# Fitting a helical minibinder to a HicB-like antitoxin

How can a small protein grip a surface that is part hydrocarbon, part bare backbone and part charge? This site, on a HicB-like antitoxin domain-containing protein from Hyphomicrobiaceae, is a glycine-rich sheet bordered by helices, with acidic side chains among nonpolar ones. Burying the nonpolar groups must be balanced against the cost of stripping water from the polar ones.

Target sequence: MGTMKYVGLLDGSGDVWGVMIPDAPGVHGGGATPEEAIADATSALSEVAAMMAAEGSPIANPRPLPIVLADQSVIDHVAFCGATTVMIPLLSDA

Starting binder, 65 residues: MSEFERRLRELAELVPDVKRSVIRILRKIERGEDPSYLVKALIRYVHRKTDDPRVKAVAEWLASQ

All structures and binding effects here are computed, not measured, and may be mistaken. Each candidate is built on the baseline, the best design so far. Mutations always refer to the binder.

## Helices 2 and 3 of the binder

The first candidate is R44K/Y45D. Arg44 forms a salt bridge with target Asp11, and Tyr45 lies against target Met20 and His28. The variant is predicted to bind worse and is dropped. No reliable pose emerges, but trading a ring for a carboxylate near Asp11 plausibly costs packing and adds repulsion.

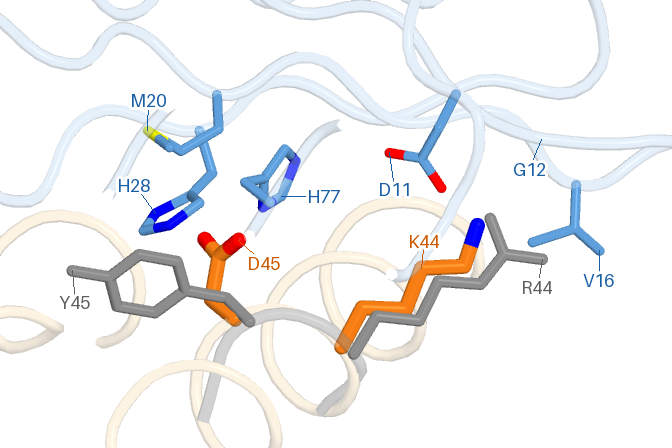
R44K/Y45D laid onto the baseline's pose near target Asp11, Met20 and His28, with old side chains gray, new ones orange and target residues blue. Throughout, dashed lines are the polar contacts of just the one model drawn; the discussion ignores those that don't recur across predictions.

In R20K/S21T, Arg20 starts against target Val48 and Met52, paired with Glu55, while Ser21 hydrogen-bonds to target Gly26 and His28. The predicted effect is weaker binding. The model cannot place this variant with confidence; threonine's extra methyl might crowd the backbone contact, though lysine could equally be responsible.

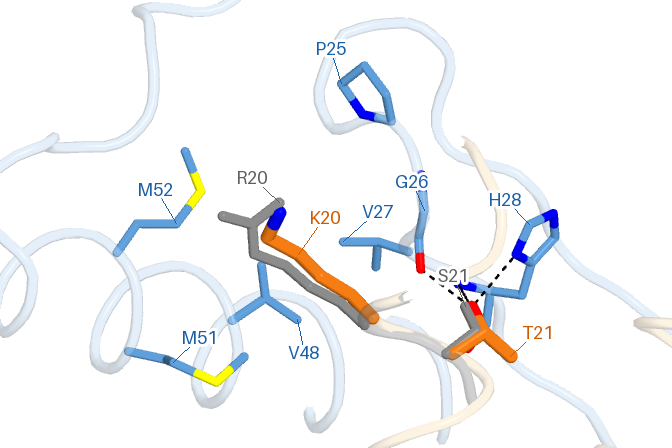
R20K/S21T near target Gly26, His28, Val48 and Met52.

A41V/R48Y changes two loosely engaged residues: Ala41 grazes target Gly18 and Gly29, and Arg48 grazes target His77 and Phe80. In prediction, it looks like a far better binder and becomes the baseline. Val41 now rests on Gly18, while Tyr48 packs against His77 and Phe80 and hydrogen-bonds to the His77 backbone. Both probably fill underused space, though their shares cannot be separated.

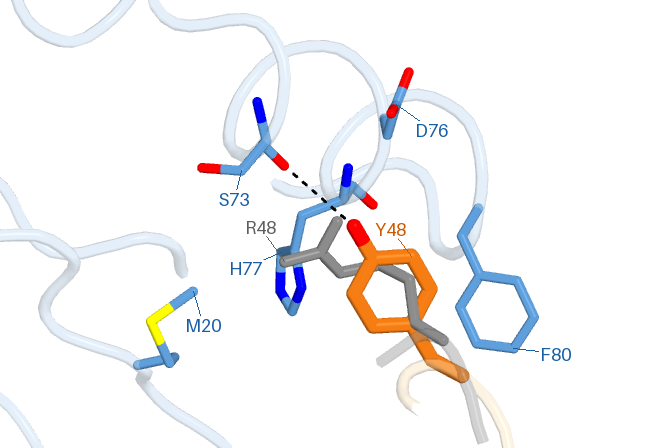
R48Y beside target His77 and Phe80.

K28F/R31W replaces Lys28, which pairs with target Asp40, and Arg31, at the fringe of target Glu47. The computed verdict is a large impairment, with no dependable pose. Bulky aromatics seem poor substitutes for cations beside these acids.

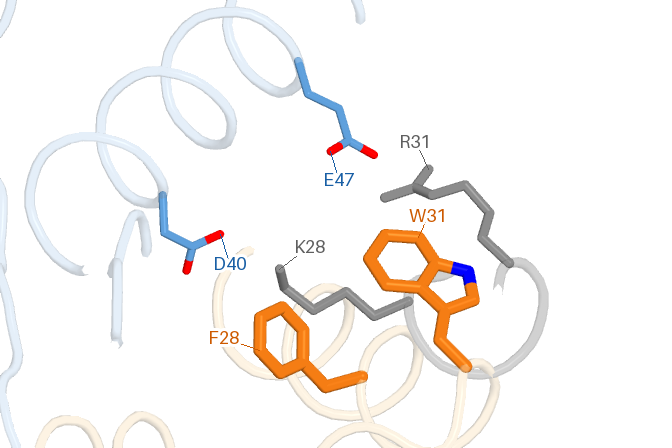
K28F/R31W near target Asp40 and Glu47.

L38I/R44E alters Leu38, which lies on target His28 and Gly29, and Arg44, the partner of target Asp11. The predicted outcome is a large loss, and the binder's placement becomes uncertain. Glutamate would be expected to repel Asp11, and isoleucine's branching may also fit the sheet poorly.

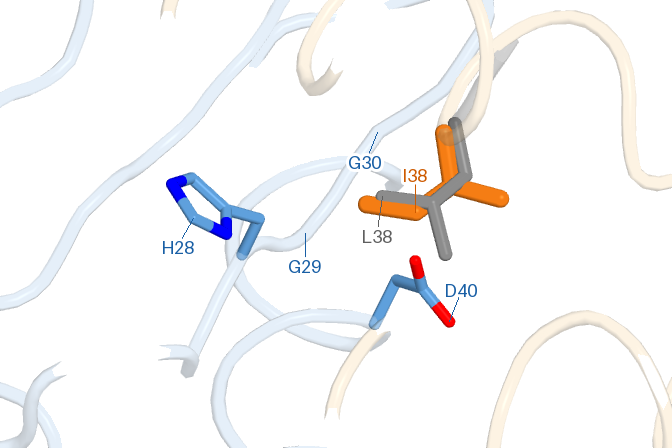
L38I near target His28, Gly29 and Gly30.

Next comes R20H/K40H. Arg20 reaches the target's Pro25 backbone, Val48, Met51, Met52 and Glu55; Lys40 leans on target Val16. This variant is modelled as a weaker binder. His20 keeps the nonpolar contacts but loses the backbone bond and exchanges the Glu55 salt bridge for a hydrogen bond, while His40 hardly reaches Val16. Lost length and charge may both matter.

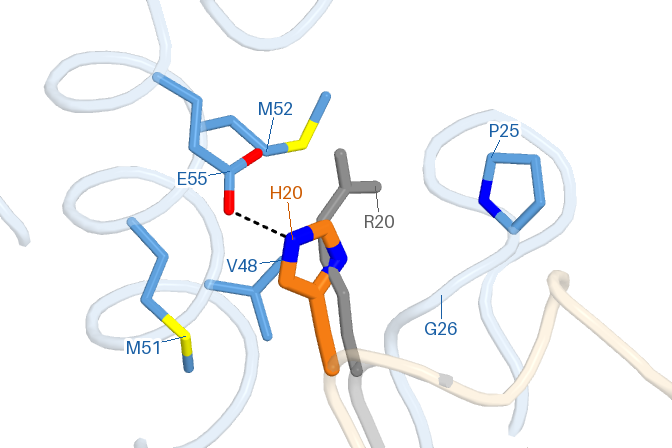
R20H among target Pro25, Val48, Met51, Met52 and Glu55.

Y45R/Y48I removes Tyr45 from target His28, and Tyr48 from target His77 and Phe80. The prediction is no gain and no loss, so the baseline stands. Arg45 pairs with target Asp11 and contacts both histidines, while Ile48 keeps only Phe80. Gains and losses may cancel.

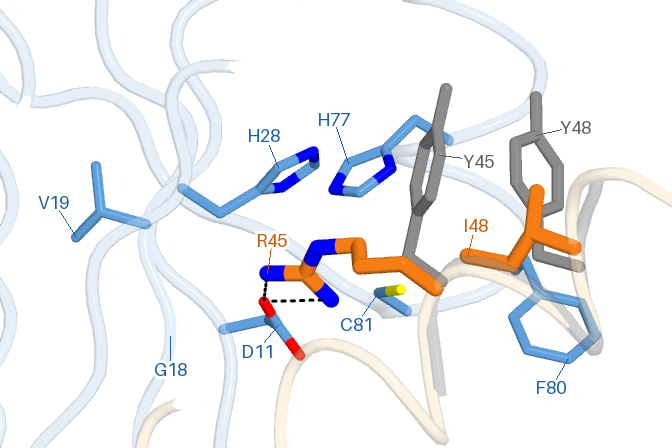
Y45R/Y48I near target Asp11, His28, His77 and Phe80.

## The target's Asp40–Glu55 helix and the neighbouring sheet

In D17E/R24I, Asp17 only brushes target Gly26, whereas Arg24 bonds to the target's His28 backbone, pairs with Asp40 and Glu47, and touches Ala44. Binding is predicted to get stronger, and both mutations are kept. Glu17 stays peripheral, and Ile24 packs against target Glu47 and Val48. Nonpolar packing may outweigh salt bridges that are costly to dehydrate, although the contacts alone do not settle this.

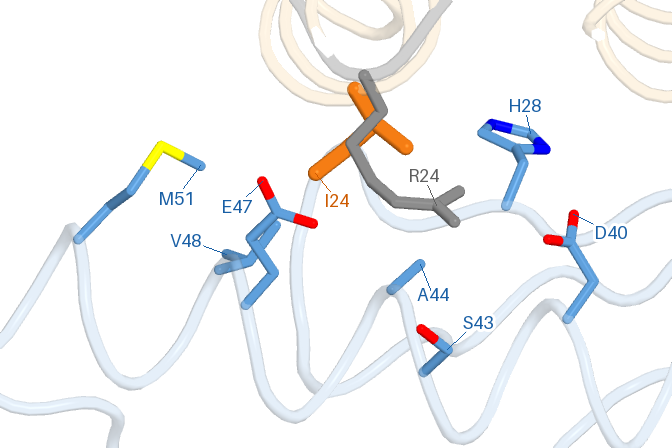
R24I among target Asp40, Ala44, Glu47 and Val48.

E5A/R44K changes Glu5, which has no lasting target contact, along with Arg44, which binds target Asp11 and the Val16 backbone. In prediction, it looks like a worse binder. Lys44 retains the salt bridge but not the backbone bond. That may matter in this setting, as may an indirect effect of Ala5.

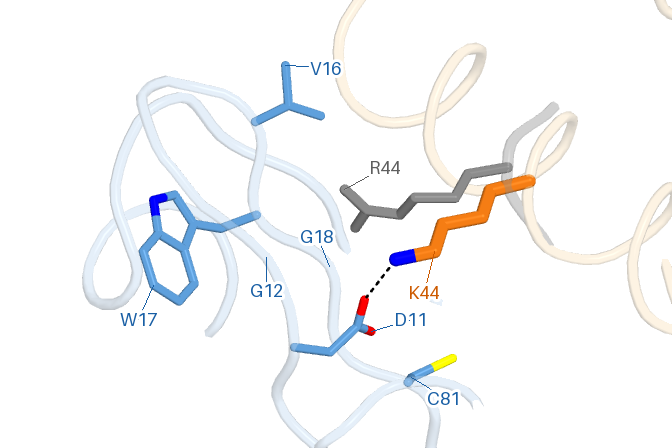
R44K near target Asp11 and Val16.

R20G/I23Y changes Arg20, lying across target Gly26, Val48 and Met52, and Ile23, against target Met51. The expected verdict is a severe impairment. Tyr23 still meets Met51, but Gly20 scarcely touches Gly26. Glycine gives up side-chain packing and may also loosen the helix.

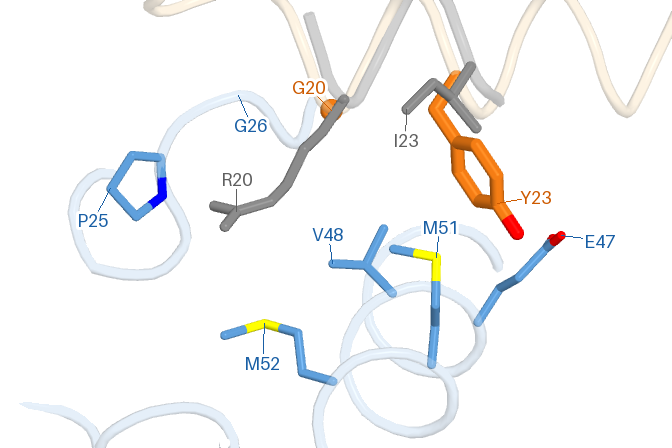
R20G/I23Y near target Gly26, Val48, Met51 and Met52.

I24H/K40F takes Ile24 from target Glu47 and Val48, and Lys40 from target Val16. The computed outcome is a large loss. His24 hydrogen-bonds to target Asp40 and Glu47 and packs on Ser43 and Ala44, while Phe40 stays on Val16. Contacts with target Met51, Met52 and Gly30 lapse elsewhere, but the cause of so large a drop is unclear.

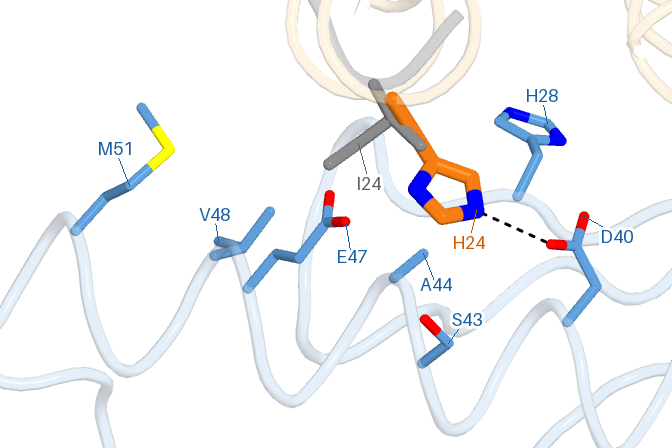
I24H near target Asp40, Ser43, Ala44 and Glu47.

In R31H/Y45E, Arg31 begins paired with target Glu47, and Tyr45 against target His28 and His77. The variant is predicted to be a much weaker binder, and no trustworthy pose results. Removing a cation and adding an anion probably suits this acidic surface badly.

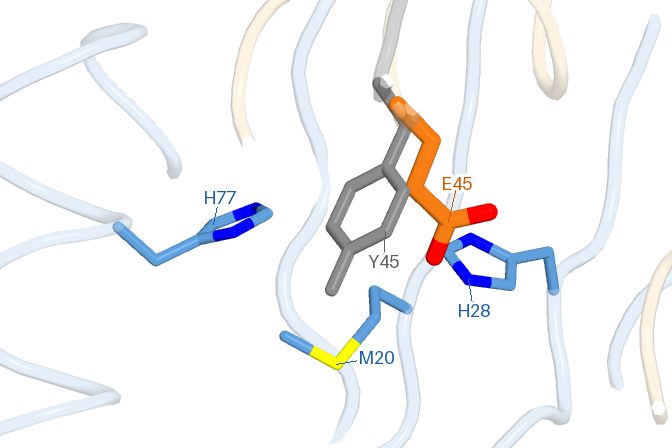
Y45E laid onto the baseline's pose near target Met20, His28 and His77.

## The sheet and its Asp11–Asp15 edge

I24H/Y37R again replaces Ile24 at target Glu47 and Val48, now along with Tyr37, which covers target Gly30, Gly31 and Ala32. It is predicted to bind better and is kept. His24 bonds to the same acids as before. Arg37 retains Gly31 and Ala32, reaches target Val16, and engages target Asp15 through a salt bridge and a backbone hydrogen bond. Since I24H/K40F shares this starting point, the contrast comes from Y37R helping, K40F hurting, or both.

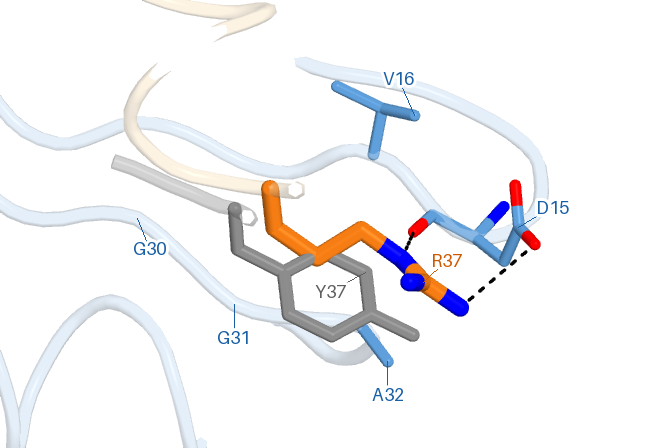
Y37R near target Asp15, Val16, Gly31 and Ala32.

R44K/A59L starts from Arg44, paired with target Asp11 but no longer bonded to Val16, and Ala59, which has no steady target contact. The predicted effect is stronger binding, so the baseline takes both mutations. Lys44 keeps Asp11 and meets target Phe80, binder Tyr45 gains a hydrogen bond to Asp11, and Leu59 stays off the interface. Lysine may be acceptable now that there is no backbone bond to lose, or Leu59 may help the fold.

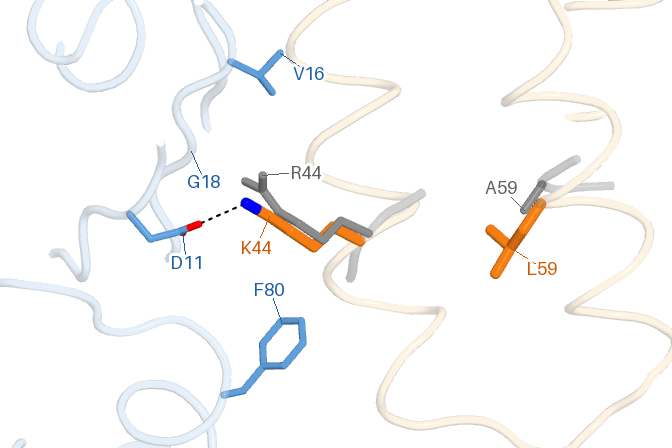
R44K/A59L, with target Asp11, Val16 and Phe80.

E17R/Y48H alters Glu17, skimming target Gly26, and Tyr48, now packed against target Phe80 alone. By prediction it looks neither better nor worse, and is not adopted. Both contacts persist, suggesting some latitude at these positions.

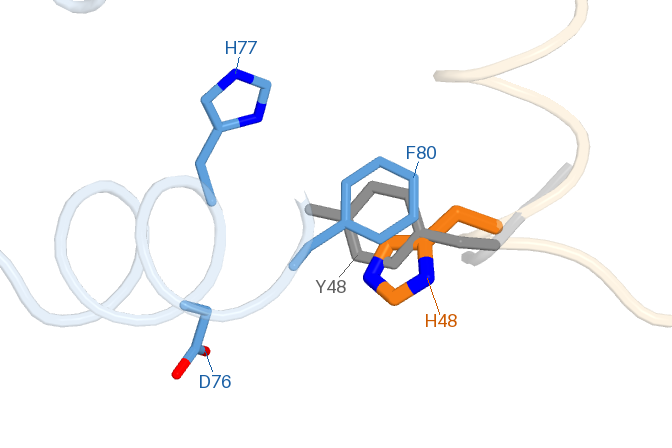
Y48H near target His77 and Phe80.

L38M/Y45N changes Leu38, spanning target His28 to Gly30, and Tyr45, which hydrogen-bonds to target Asp11 and the Gly18 backbone and packs against His28 and His77. The modelled verdict is a large impairment. Met38 loses Gly30, and Asn45 makes just a hydrogen bond to His28. Asparagine is probably too short to take over the ring's roles.

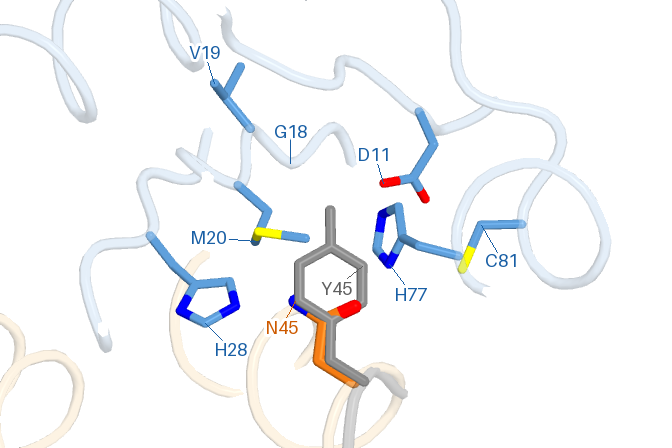
Y45N near target Asp11, Gly18, His28 and His77.

R37Q/Y45R replaces that same tyrosine together with Arg37, the partner of target Asp15. The predicted outcome is a heavy loss. Gln37 keeps the backbone bond but loses the salt bridge and Val16, and Arg45 holds only target Asp11. Arg45 appeared earlier in a neutral pair, so the fault may lie with Gln37 or with displacing a tyrosine that now does more.

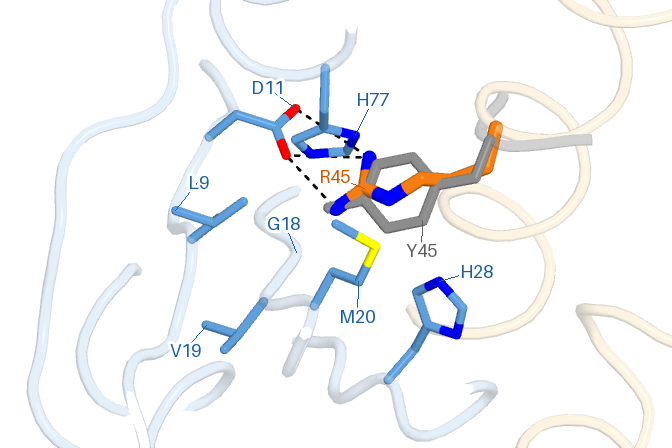
Y45R near target Asp11, Gly18, His28 and His77.

R37K/V41E changes Arg37, at target Asp15, and Val41, on target Gly18. This variant is computed to be a far weaker binder, without a credible pose. Glutamate would probably bury a charge against the sheet, and lysine may not reproduce arginine's hydrogen bonding.

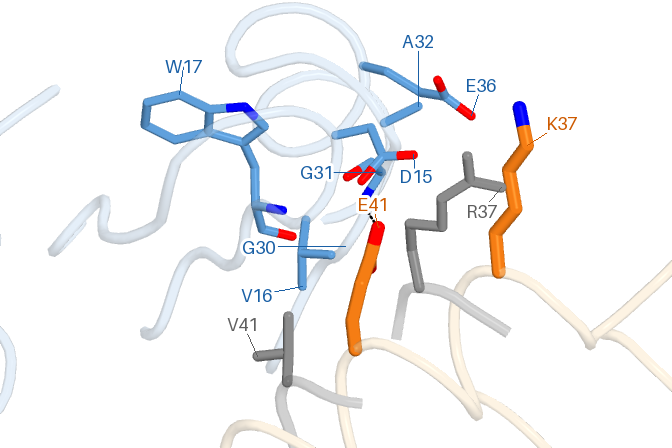
R37K/V41E near target Asp15, Val16, Gly30 and Gly31.

E17K/R31F swaps Glu17, at the margin of target Gly26, and Arg31, paired with target Glu47. It is predicted to bind far worse and is dropped. Lys17 remains marginal, and Phe31 finds no stable partner. The lost salt bridge is a plausible cause, since E17R came in a neutral pair and every candidate replacing Arg31 fares badly.

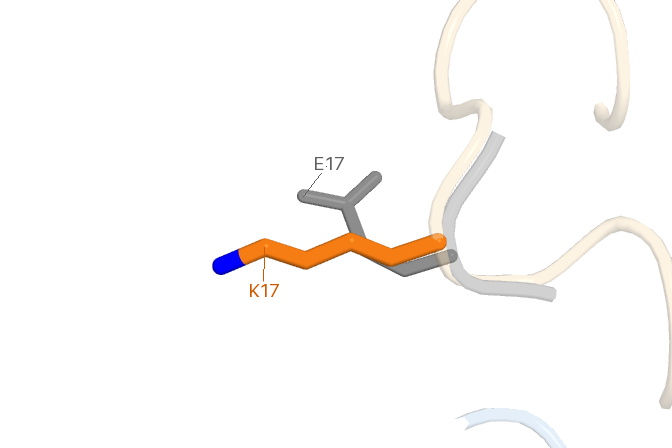
Close-up of E17K, with no target residue near enough to be drawn.

## The interface as a whole

The best design carries D17E/R24H/Y37R/A41V/R44K/R48Y/A59L. It is predicted to bind far better than the start, with a confidently modelled interface.

Final binder: MSEFERRLRELAELVPEVKRSVIHILRKIERGEDPSRLVKVLIKYVHYKTDDPRVKAVLEWLASQ

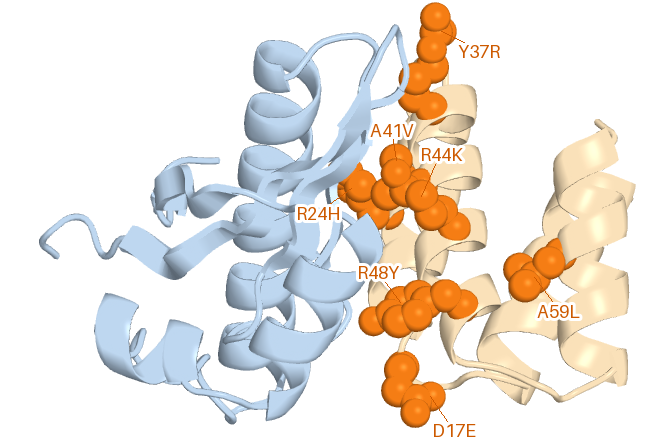
The final complex, with the target pale blue, the binder pale orange and side chains that differ from the start as orange spheres.

Because mutations come in pairs, preferences at single positions remain inferences. The predictions favor cations facing the target's acids: binder Arg27 and Arg31 at Glu47, Lys28 at Asp40, Arg37 at Asp15, and lysine or arginine at position 44 for Asp11. Binder position 24 need not be charged: isoleucine packs there, and histidine, alongside Arg37, serves by bonding to Asp40 and Glu47.

Over the target's sheet, they favor the binder's small Ser21 at the backbone of Gly26 and His28, nonpolar Leu38 and Val41 on the glycines, and Tyr45 for both packing and hydrogen bonding. Long side chains, binder Arg20 and Lys40, suit target Val48 and Val16 respectively. Binder position 48 appears to accept a ring or an aliphatic group against target Phe80.

The predictions argue against acids at binder positions 41, 44 and 45, aromatics in place of the cations at 28, 31 and 40, and shortening Arg20 or Tyr45.